# Designing a minibinder against TsaE

The target was TsaE from Pseudomonadota, a protein involved in making the tRNA modification threonylcarbamoyladenosine.

Target sequence: MVTKILHNEEETLLFGEEIAKGLKAGAFCSLEGSLGAGKTCISRGILRGMGHKGHVKSPTYPLLEIYNLDTSTIYHFDFYRITNPMEILEAGFREMFSGTSICLVEWANKGEGVLPTPDITISLTFNQNSRNVSVNAISQLGQQCLEGLA

The starting binder was a helical protein of 92 residues: SRRERRRRRIFLIVRLVEEILENPGKNGRKLLRLLYRNVKFVYRQHKDDPEIRRLFRELSRVVREVTPDNVEEVAKKAARVQRREAEALARQ

Structure prediction before any mutation:
């Protein structure tokens, strides 16, 4: 488990870029934390570290945004608006968690019972004017993703 | 609600069409299956409209013909069919 204190948005972005360096094909990365805790900012950092140059906004309404990057395809999910986890199955999102793509998932708890187990979790909590971040490996693949993370 | 789920699916369909057209060589079978599934959901809510039924049948045929060698061509066909359906739904 890796822990840090992130003092501002720039540090959050840079930490996301560090996480990206170790992410392996097929990883399911769960982003956890309350509204405004920094999940999208970490996601933006990860996408930048994987080579994305453009704007990054959480896909709260369409639920999914796709990034076709040189080395991988990344699926960025935000399930905030889901009230019934069966919608994830009905939309066909469960199949996106197989193969070599990386999945970045905000509000994965909305998919309890229908999503697979994450390979890593990134948890953000408020600490006064900063954020505590913890990164935890759940699977063997998750452990491999975190090997170089300080 | 059913109305909110429908709206999310329509927006998802639009985003998928845009992605397939922008990156046709990278839109494998997975994205086409995702598109088909969500169009089917919307179709079921408009099944009494003959034009929507026709477009859905055309999409179904196109998706079933996909092979490793023709994915880009099939994706472009599917996206064009869906653009017409989205326009029809917007005019309700």
């Amino acid at each position: 488990m890796v822990t840090k204190i992130l003092h501002n948005e720039e540090e959050t972005l840079l930490f996301g870029e560090e996480i990206a360096k170790g992410l392996k094909a097929g990883a399911f990365c769960s982003l956890e934390g309350s509204l405004g805790a920094g999940k999208t900012c970490i996601s933006r950092g990860i996408l930048r570290g994987m080579g994305h140059k453009g704007h990054v906004k959480s896909p709260t309404y369409p639920l999914l945004e796709i990034y076709n990057l040189d080395t991988s395809t990344i699926y960025h999910f935000d399930f905030y608006r889901i009230t019934n986890p069966m919608e994830i199955l009905e939309a066909g999102f469960r199949e996106m968690f197989s193969g070599t793509s990386i999945c970045l998932v905000e509000w994965a708890n909305k998919g309890e019972g229908v999503l697979p187990t994450p390979d890593i979790t990134i948890s953000l909590t408020f600490n006064q004017n900063s954020r505590n971040v913890s990164v935890n490996a759940i699977s063997q693949l998750g452990q491999q993703c975190l090997e170089g993370l300080a | 609600s059913r109305r909110e789920r429908r709206r999310r699916r329509i927006f998802l369909i639009v985003r998928l069409v845009e992605e397939i057209l922008e990156n046709p060589g990278k839109n494998g079978r997975k994205l086409l299956r995702l598109l088909y599934r969500n169009v089917k959901f919307v179709y079921r809510q408009h099944k009494d409209d003959p034009e929507i039924r026709r477009l859905f049948r055309e999409l179904s045929r196109v998706v079933r013909e996909v092979t490793p060698d023709n994915v880009e061509e099939v994706a472009k066909k599917a996206a064009r069919v869906q653009r017409r359906e989205a326009e029809a739904l917007a005019r309700q």

The site comprised a target loop (Tyr61 to Leu63), strands carrying Leu64, Glu65, Ile66, Asn68 and Tyr75, and a helical stretch from Glu87 to Met96 that mixed acidic and nonpolar residues. The binder met it with its first two helices and the loop between them. All structures and shifts in binding described here were computed, not measured.

## 1. R9Y/L31Y

With R9Y/L31Y in the binder, predicted binding dropped sharply. Binder Arg9 had formed a salt bridge with target Glu90, while binder Leu31 lay against target Ile66. Lost charge or added bulk could have been responsible, but no reliable complex emerged to show which.

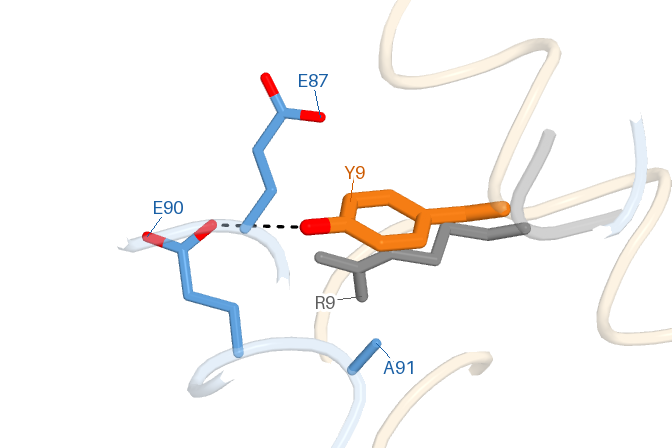
R9Y near target Glu87, Glu90 and Ala91, with the old side chain gray, the new one orange and target residues blue. These views use one predicted model apiece and draw its polar contacts as dashes; some don't hold up in repeat predictions, and the text doesn't count them.

## 2. R7K/K26H

When R7K/K26H went into the binder, predicted affinity held. Position 7 gave up a marginal contact with target Tyr61. In the binder's loop, His26 still touched target Asn68 but lacked lysine's hydrogen bond to the backbone of target Leu69, suggesting that this bond was dispensable. The starting design was retained.

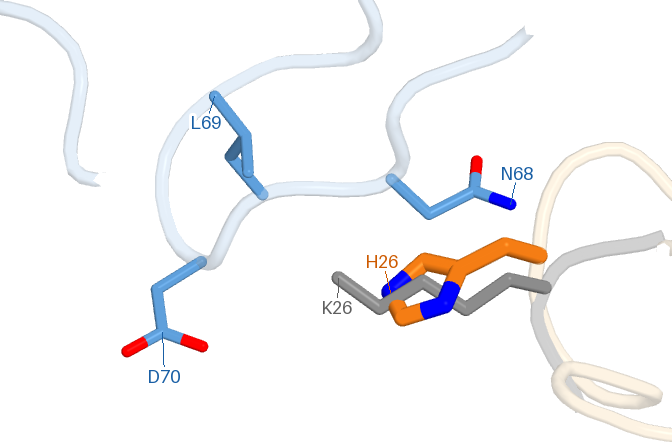
K26H beside target Asn68, Leu69 and Asp70.

## 3. R33T/L34Y

Under R33T/L34Y, the modelled interface became much weaker, with no dependable binding geometry. In the second helix, Arg33 had only grazed target Glu95, whereas Leu34 had nestled against target Gly92, Phe93 and Met96. A larger, polar-tipped tyrosine plausibly fitted that patch poorly.

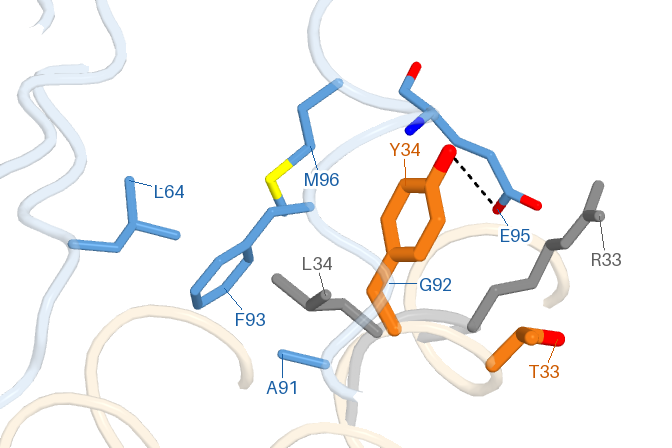
L34Y and R33T near target Gly92, Phe93, Glu95 and Met96.

## 4. N23H/V66P

N23H/V66P was expected to improve binding, and became the best design so far. Binder loop position 23 brushed target Asn68 before and after, and binder loop position 66 made no lasting target contact. Binder Lys30 gained contact with target Glu95 while other contacts slipped away, leaving the improvement without a clear explanation.

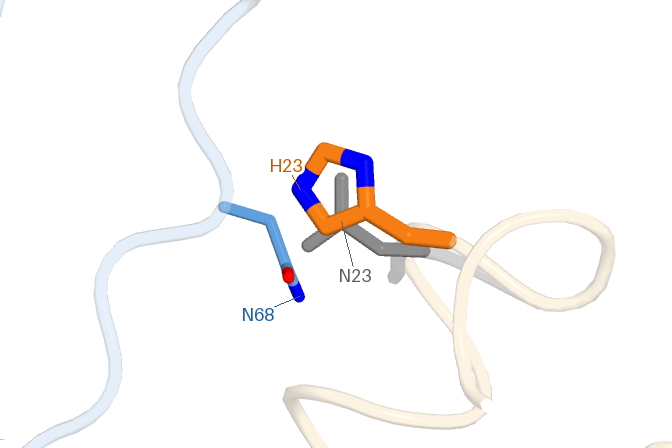
N23H beside target Asn68.

## 5. R7M/L34W

For R7M/L34W, predicted binding was far weaker than that of the best design so far, and the binder found no convincing placement. Its Arg7 had been peripheral and had already tolerated lysine. Suspicion therefore fell on Trp34, another large ring where leucine had fitted against target Gly92.

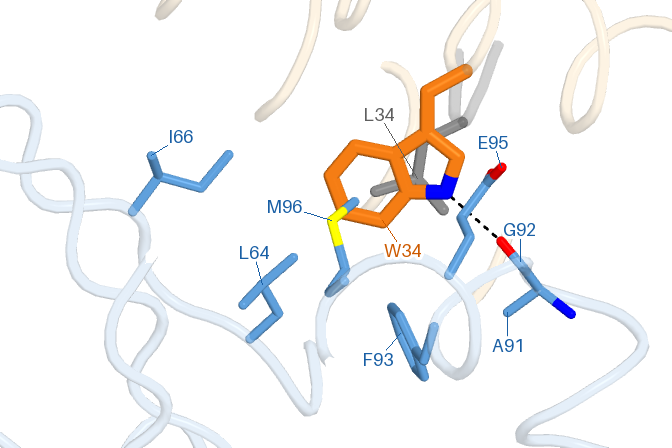
L34W near target Gly92, Phe93 and Met96.

## 6. R15V/K30L/Q82M

Making R15V/K30L/Q82M raised predicted binding, and these changes were carried forward. In the first helix, Val15 traded arginine's salt bridge with target Glu65 for packing against target Pro62 and Ile66. In the second, Leu30 stayed against target Glu95 and Met96 but lost lysine's hydrogen bond to the backbone of target Ser98. Binder Met82 made no stable target contact. Burying nonpolar surface may have outweighed the lost polar bonds, though no change was tested alone.

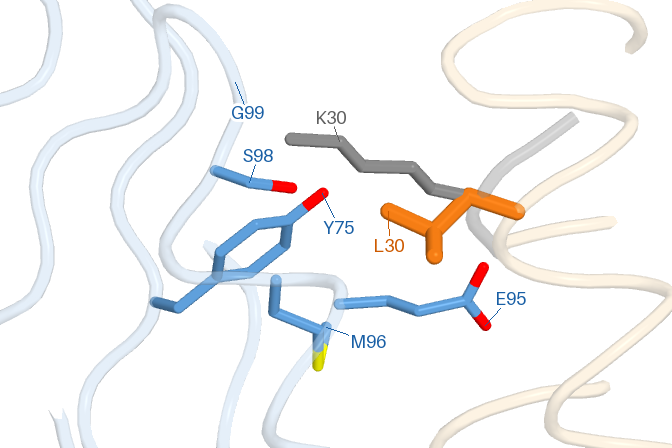
K30L near target Tyr75, Glu95, Met96 and Ser98.

## 7. V15F/H23S

Once V15F/H23S was introduced, predicted affinity fell. Binder Phe15 reached further, adding target Leu64 and Glu65, but binder Leu12 lost contact with Leu64 and binder Glu19 lost its hydrogen bond to target Asn68. Binder Ser23 also engaged Asn68 less than histidine had. The ring may have made its contacts at its neighbors' expense.

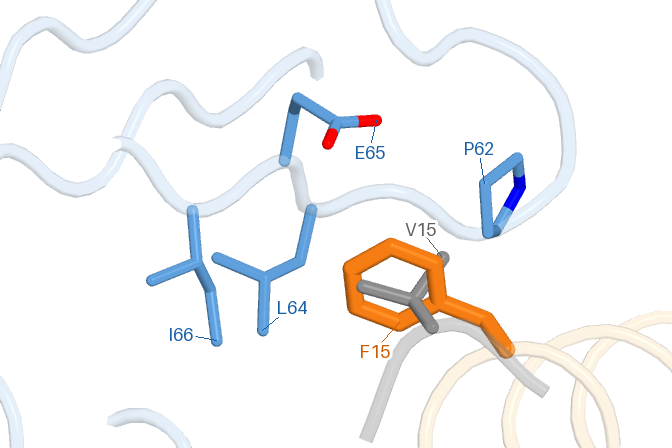
V15F against target Pro62, Leu64, Glu65 and Ile66.

## 8. R5Y/V15I

Under R5Y/V15I, the computed interface weakened. Binder Tyr5 kept contact with target Glu87 but replaced a salt bridge to target Glu90 with a hydrogen bond. Binder Ile15 merely skimmed the target, losing valine's packing on Pro62 and Ile66. Even one extra carbon may have spoiled the fit, although the lost charge could also have contributed.

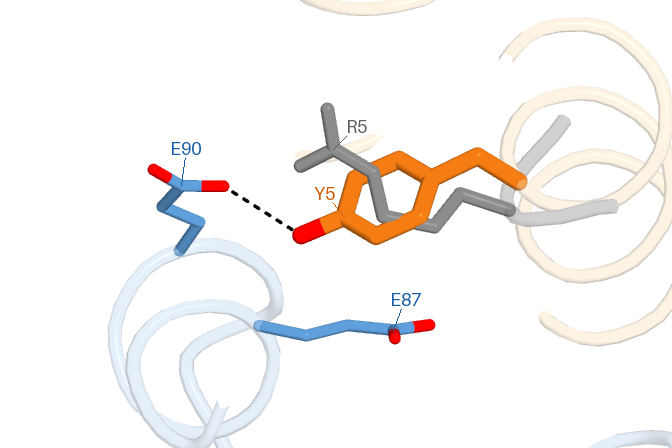
R5Y beside target Glu87 and Glu90.

## 9. L12K/E19F

L12K/E19F was expected to weaken binding severely, and yielded no trustworthy complex. Binder Leu12 had rested on target Leu64 and Phe93, a hydrophobic surface where burying a lysine would probably be costly. Phenylalanine also removed the group through which binder Glu19 had hydrogen-bonded to target Asn68.

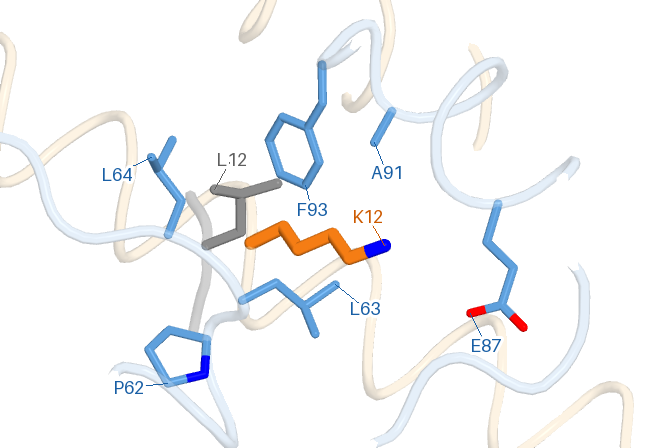
L12K near target Leu64, Ala91 and Phe93.

## 10. F11A/E18R

For F11A/E18R, predicted binding was stronger, making it the best design so far. Binder Ala11 kept contact with target Pro62 while giving up Tyr61. Further along the first helix, Glu18 had made no persistent contact, but Arg18 formed a salt bridge with target Glu65. Giving that acid a positive partner again plausibly helped, as might the smaller residue at 11.

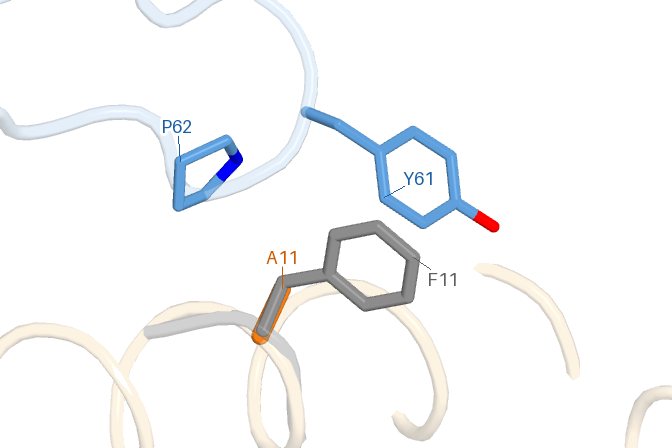
F11A beside target Tyr61 and Pro62.

## 11. R9W/R33K

With R9W/R33K, predicted binding went down. Binder Trp9 touched target Ala91 but no longer Glu90. Binder Arg33 had by now formed a salt bridge with target Glu95, which the shorter lysine did not maintain. Losing these charge pairs probably outweighed a new one between binder Glu4 and target Arg81.

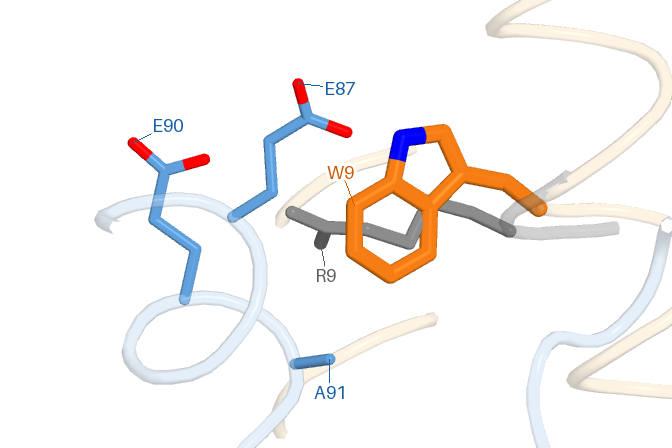
R9W near target Glu87, Glu90 and Ala91.

## 12. R9D/L34Y

When R9D/L34Y entered the binder, predicted affinity fell steeply and no credible arrangement remained. Binder Asp9 would have set a negative charge near target Glu90, and Tyr34 again brought a ring to the patch at target Gly92 and Met96. Either could have been enough.

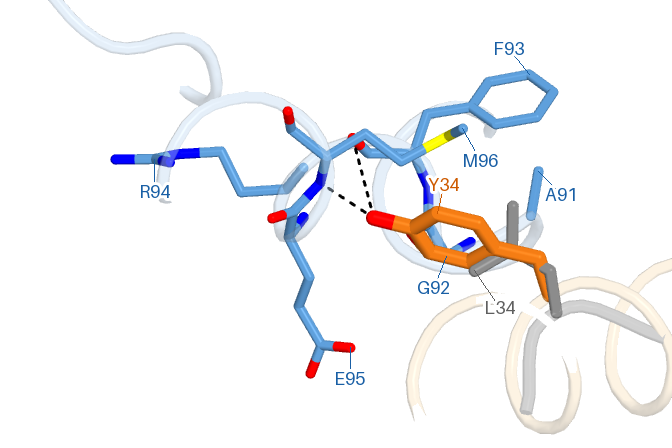
L34Y near target Gly92, Phe93 and Met96.

## 13. E4Q/L34I

Under E4Q/L34I, the modelled interface became neither stronger nor weaker, so neither change was kept. Binder position 4 had no regular target partner either way. Binder Ile34 preserved leucine's packing on target Gly92 and Met96, suggesting that aliphatic character and size mattered more here than branching.

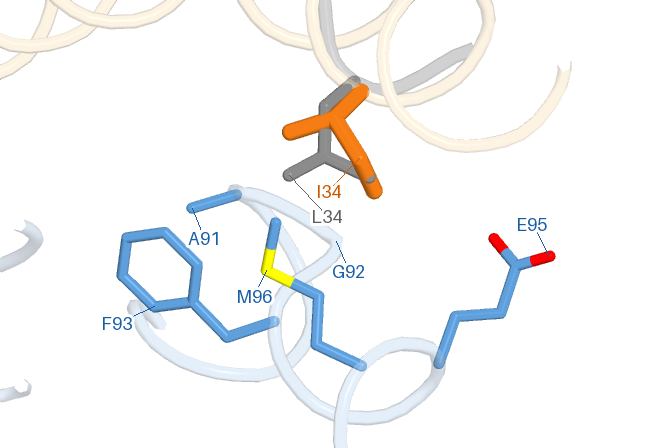
L34I against target Gly92 and Met96.

## 14. E19A/N27E

E19A/N27E was expected to leave binding as it was, and was not adopted. Binder Ala19 still touched target Ile66, shedding both a hydrogen bond to target Asn68 and an unfavorable closeness to target Glu65. In the binder's loop, Glu27 exchanged asparagine's hydrogen bonds to target Asn68 and Thr73 for one to Tyr75. Gains and losses may have cancelled.

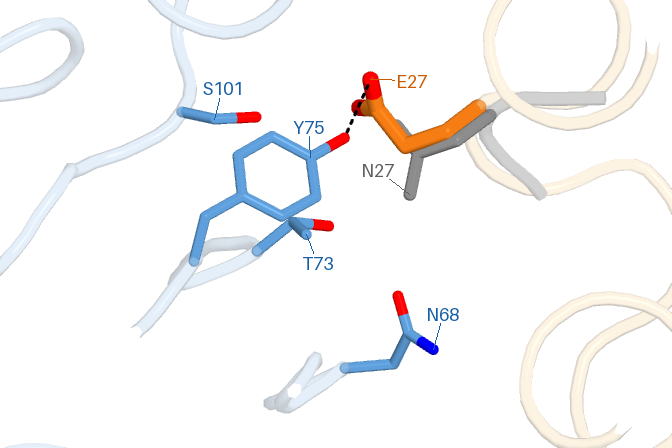
N27E near target Asn68, Thr73 and Tyr75.

## 15. L16N/L31R

For L16N/L31R, predicted binding was weaker than that of the best design so far. Binder Asn16 lost leucine's light contact with target Leu64 and Ile66. Binder Arg31 stayed against Ile66 and hydrogen-bonded to target Tyr75, but binder Leu34 lost contact with target Met96. Polar groups probably suited this hydrophobic region poorly.

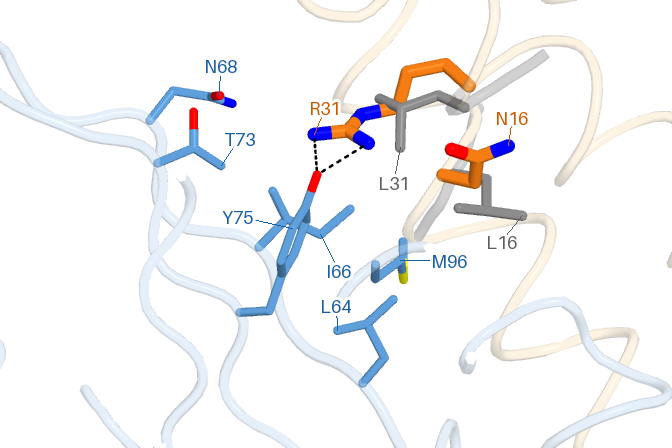
L31R and L16N near target Leu64, Ile66, Tyr75 and Met96.

## 16. R9Y/L30F

Making R9Y/L30F lowered predicted binding. Binder Tyr9 only grazed target Glu90, without arginine's salt bridge, and binder Phe30 kept target Met96 but lost Glu95. Every variant replacing Arg9 had fared worse, pointing to a role for that arginine, although each had carried a second change.

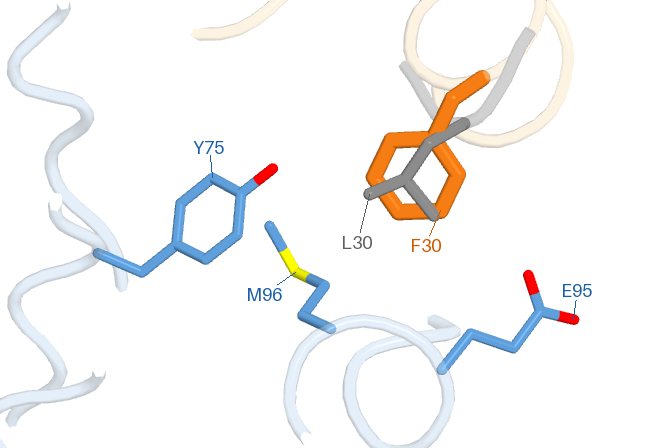
L30F near target Tyr75, Glu95 and Met96.

## 17. R7W/K26L

With R7W/K26L in place, predicted affinity held, and the best design so far stood. Binder Trp7 gave up arginine's contact with target Tyr61, while binder Leu26 lay against target Asn68 as lysine had. Binder Arg5 also lost its salt bridge to target Glu90, suggesting that it mattered less than Arg9's.

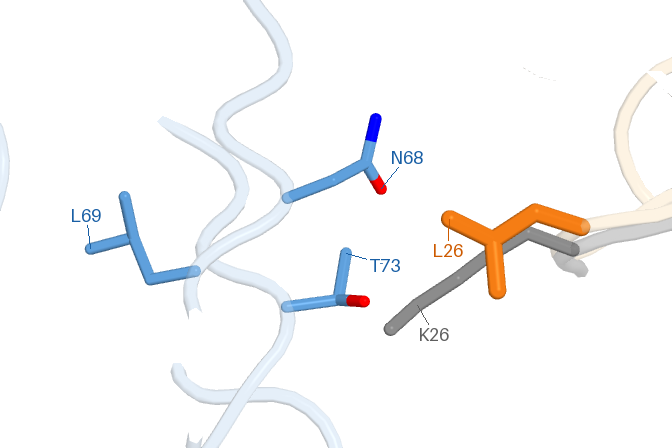
K26L beside target Asn68, Leu69 and Thr73.

## 18. A11L/N38H

Under A11L/N38H, the computed interface became weaker. Binder Leu11 still touched target Pro62, and binder His38, in the second helix, kept the hydrogen bond to the backbone of target Ala91 while adding packing there. However, binder Arg9 lost its hold on target Glu90 and Ala91, perhaps displaced by the added bulk.

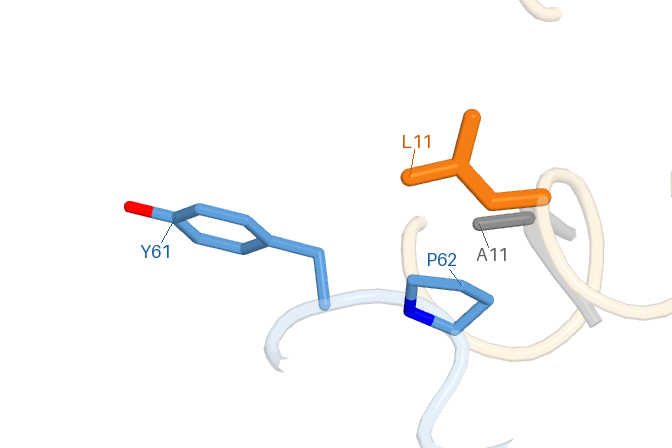
A11L beside target Tyr61 and Pro62.

## What the target wanted

The best design overall was variant 10, combining N23H/V66P, R15V/K30L/Q82M and F11A/E18R. Its interface was modelled with confidence, and its predicted binding was far better than the starting design's.

Final sequence: SRRERRRRRIALIVVLVREILEHPGKNGRLLLRLLYRNVKFVYRQHKDDPEIRRLFRELSRVVREPTPDNVEEVAKKAARVMRREAEALARQ

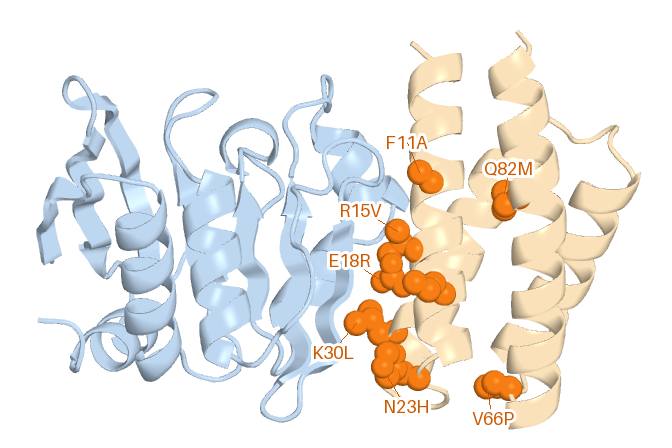
The final complex, with the target pale blue, the binder pale orange and side chains differing from the start as orange spheres.

Because changes came in groups, preferences at single positions remained inferences. The predictions favored a compact aliphatic center on the binder: Leu12 against target Leu64 and Phe93, Val15 against target Pro62 and Ile66, Leu31 against Ile66, and Leu30 and Leu34 (or Ile34) against target Met96. Alanine sufficed at binder position 11.

Around that center they favored arginines facing the target's acids, above all binder Arg9 at Glu90, with Arg18 at Glu65 and Arg33 at Glu95. Binder Arg8 and Arg37, never varied, paired with target Glu87 and Glu95. Binder positions 4, 7, 26 and 27 appeared tolerant.

The predictions argued against aromatic rings at binder position 34, extra bulk at 11, 15 and 30, polar or charged groups at 12, 16 and 31, and any change that separated binder Arg9 from target Glu90.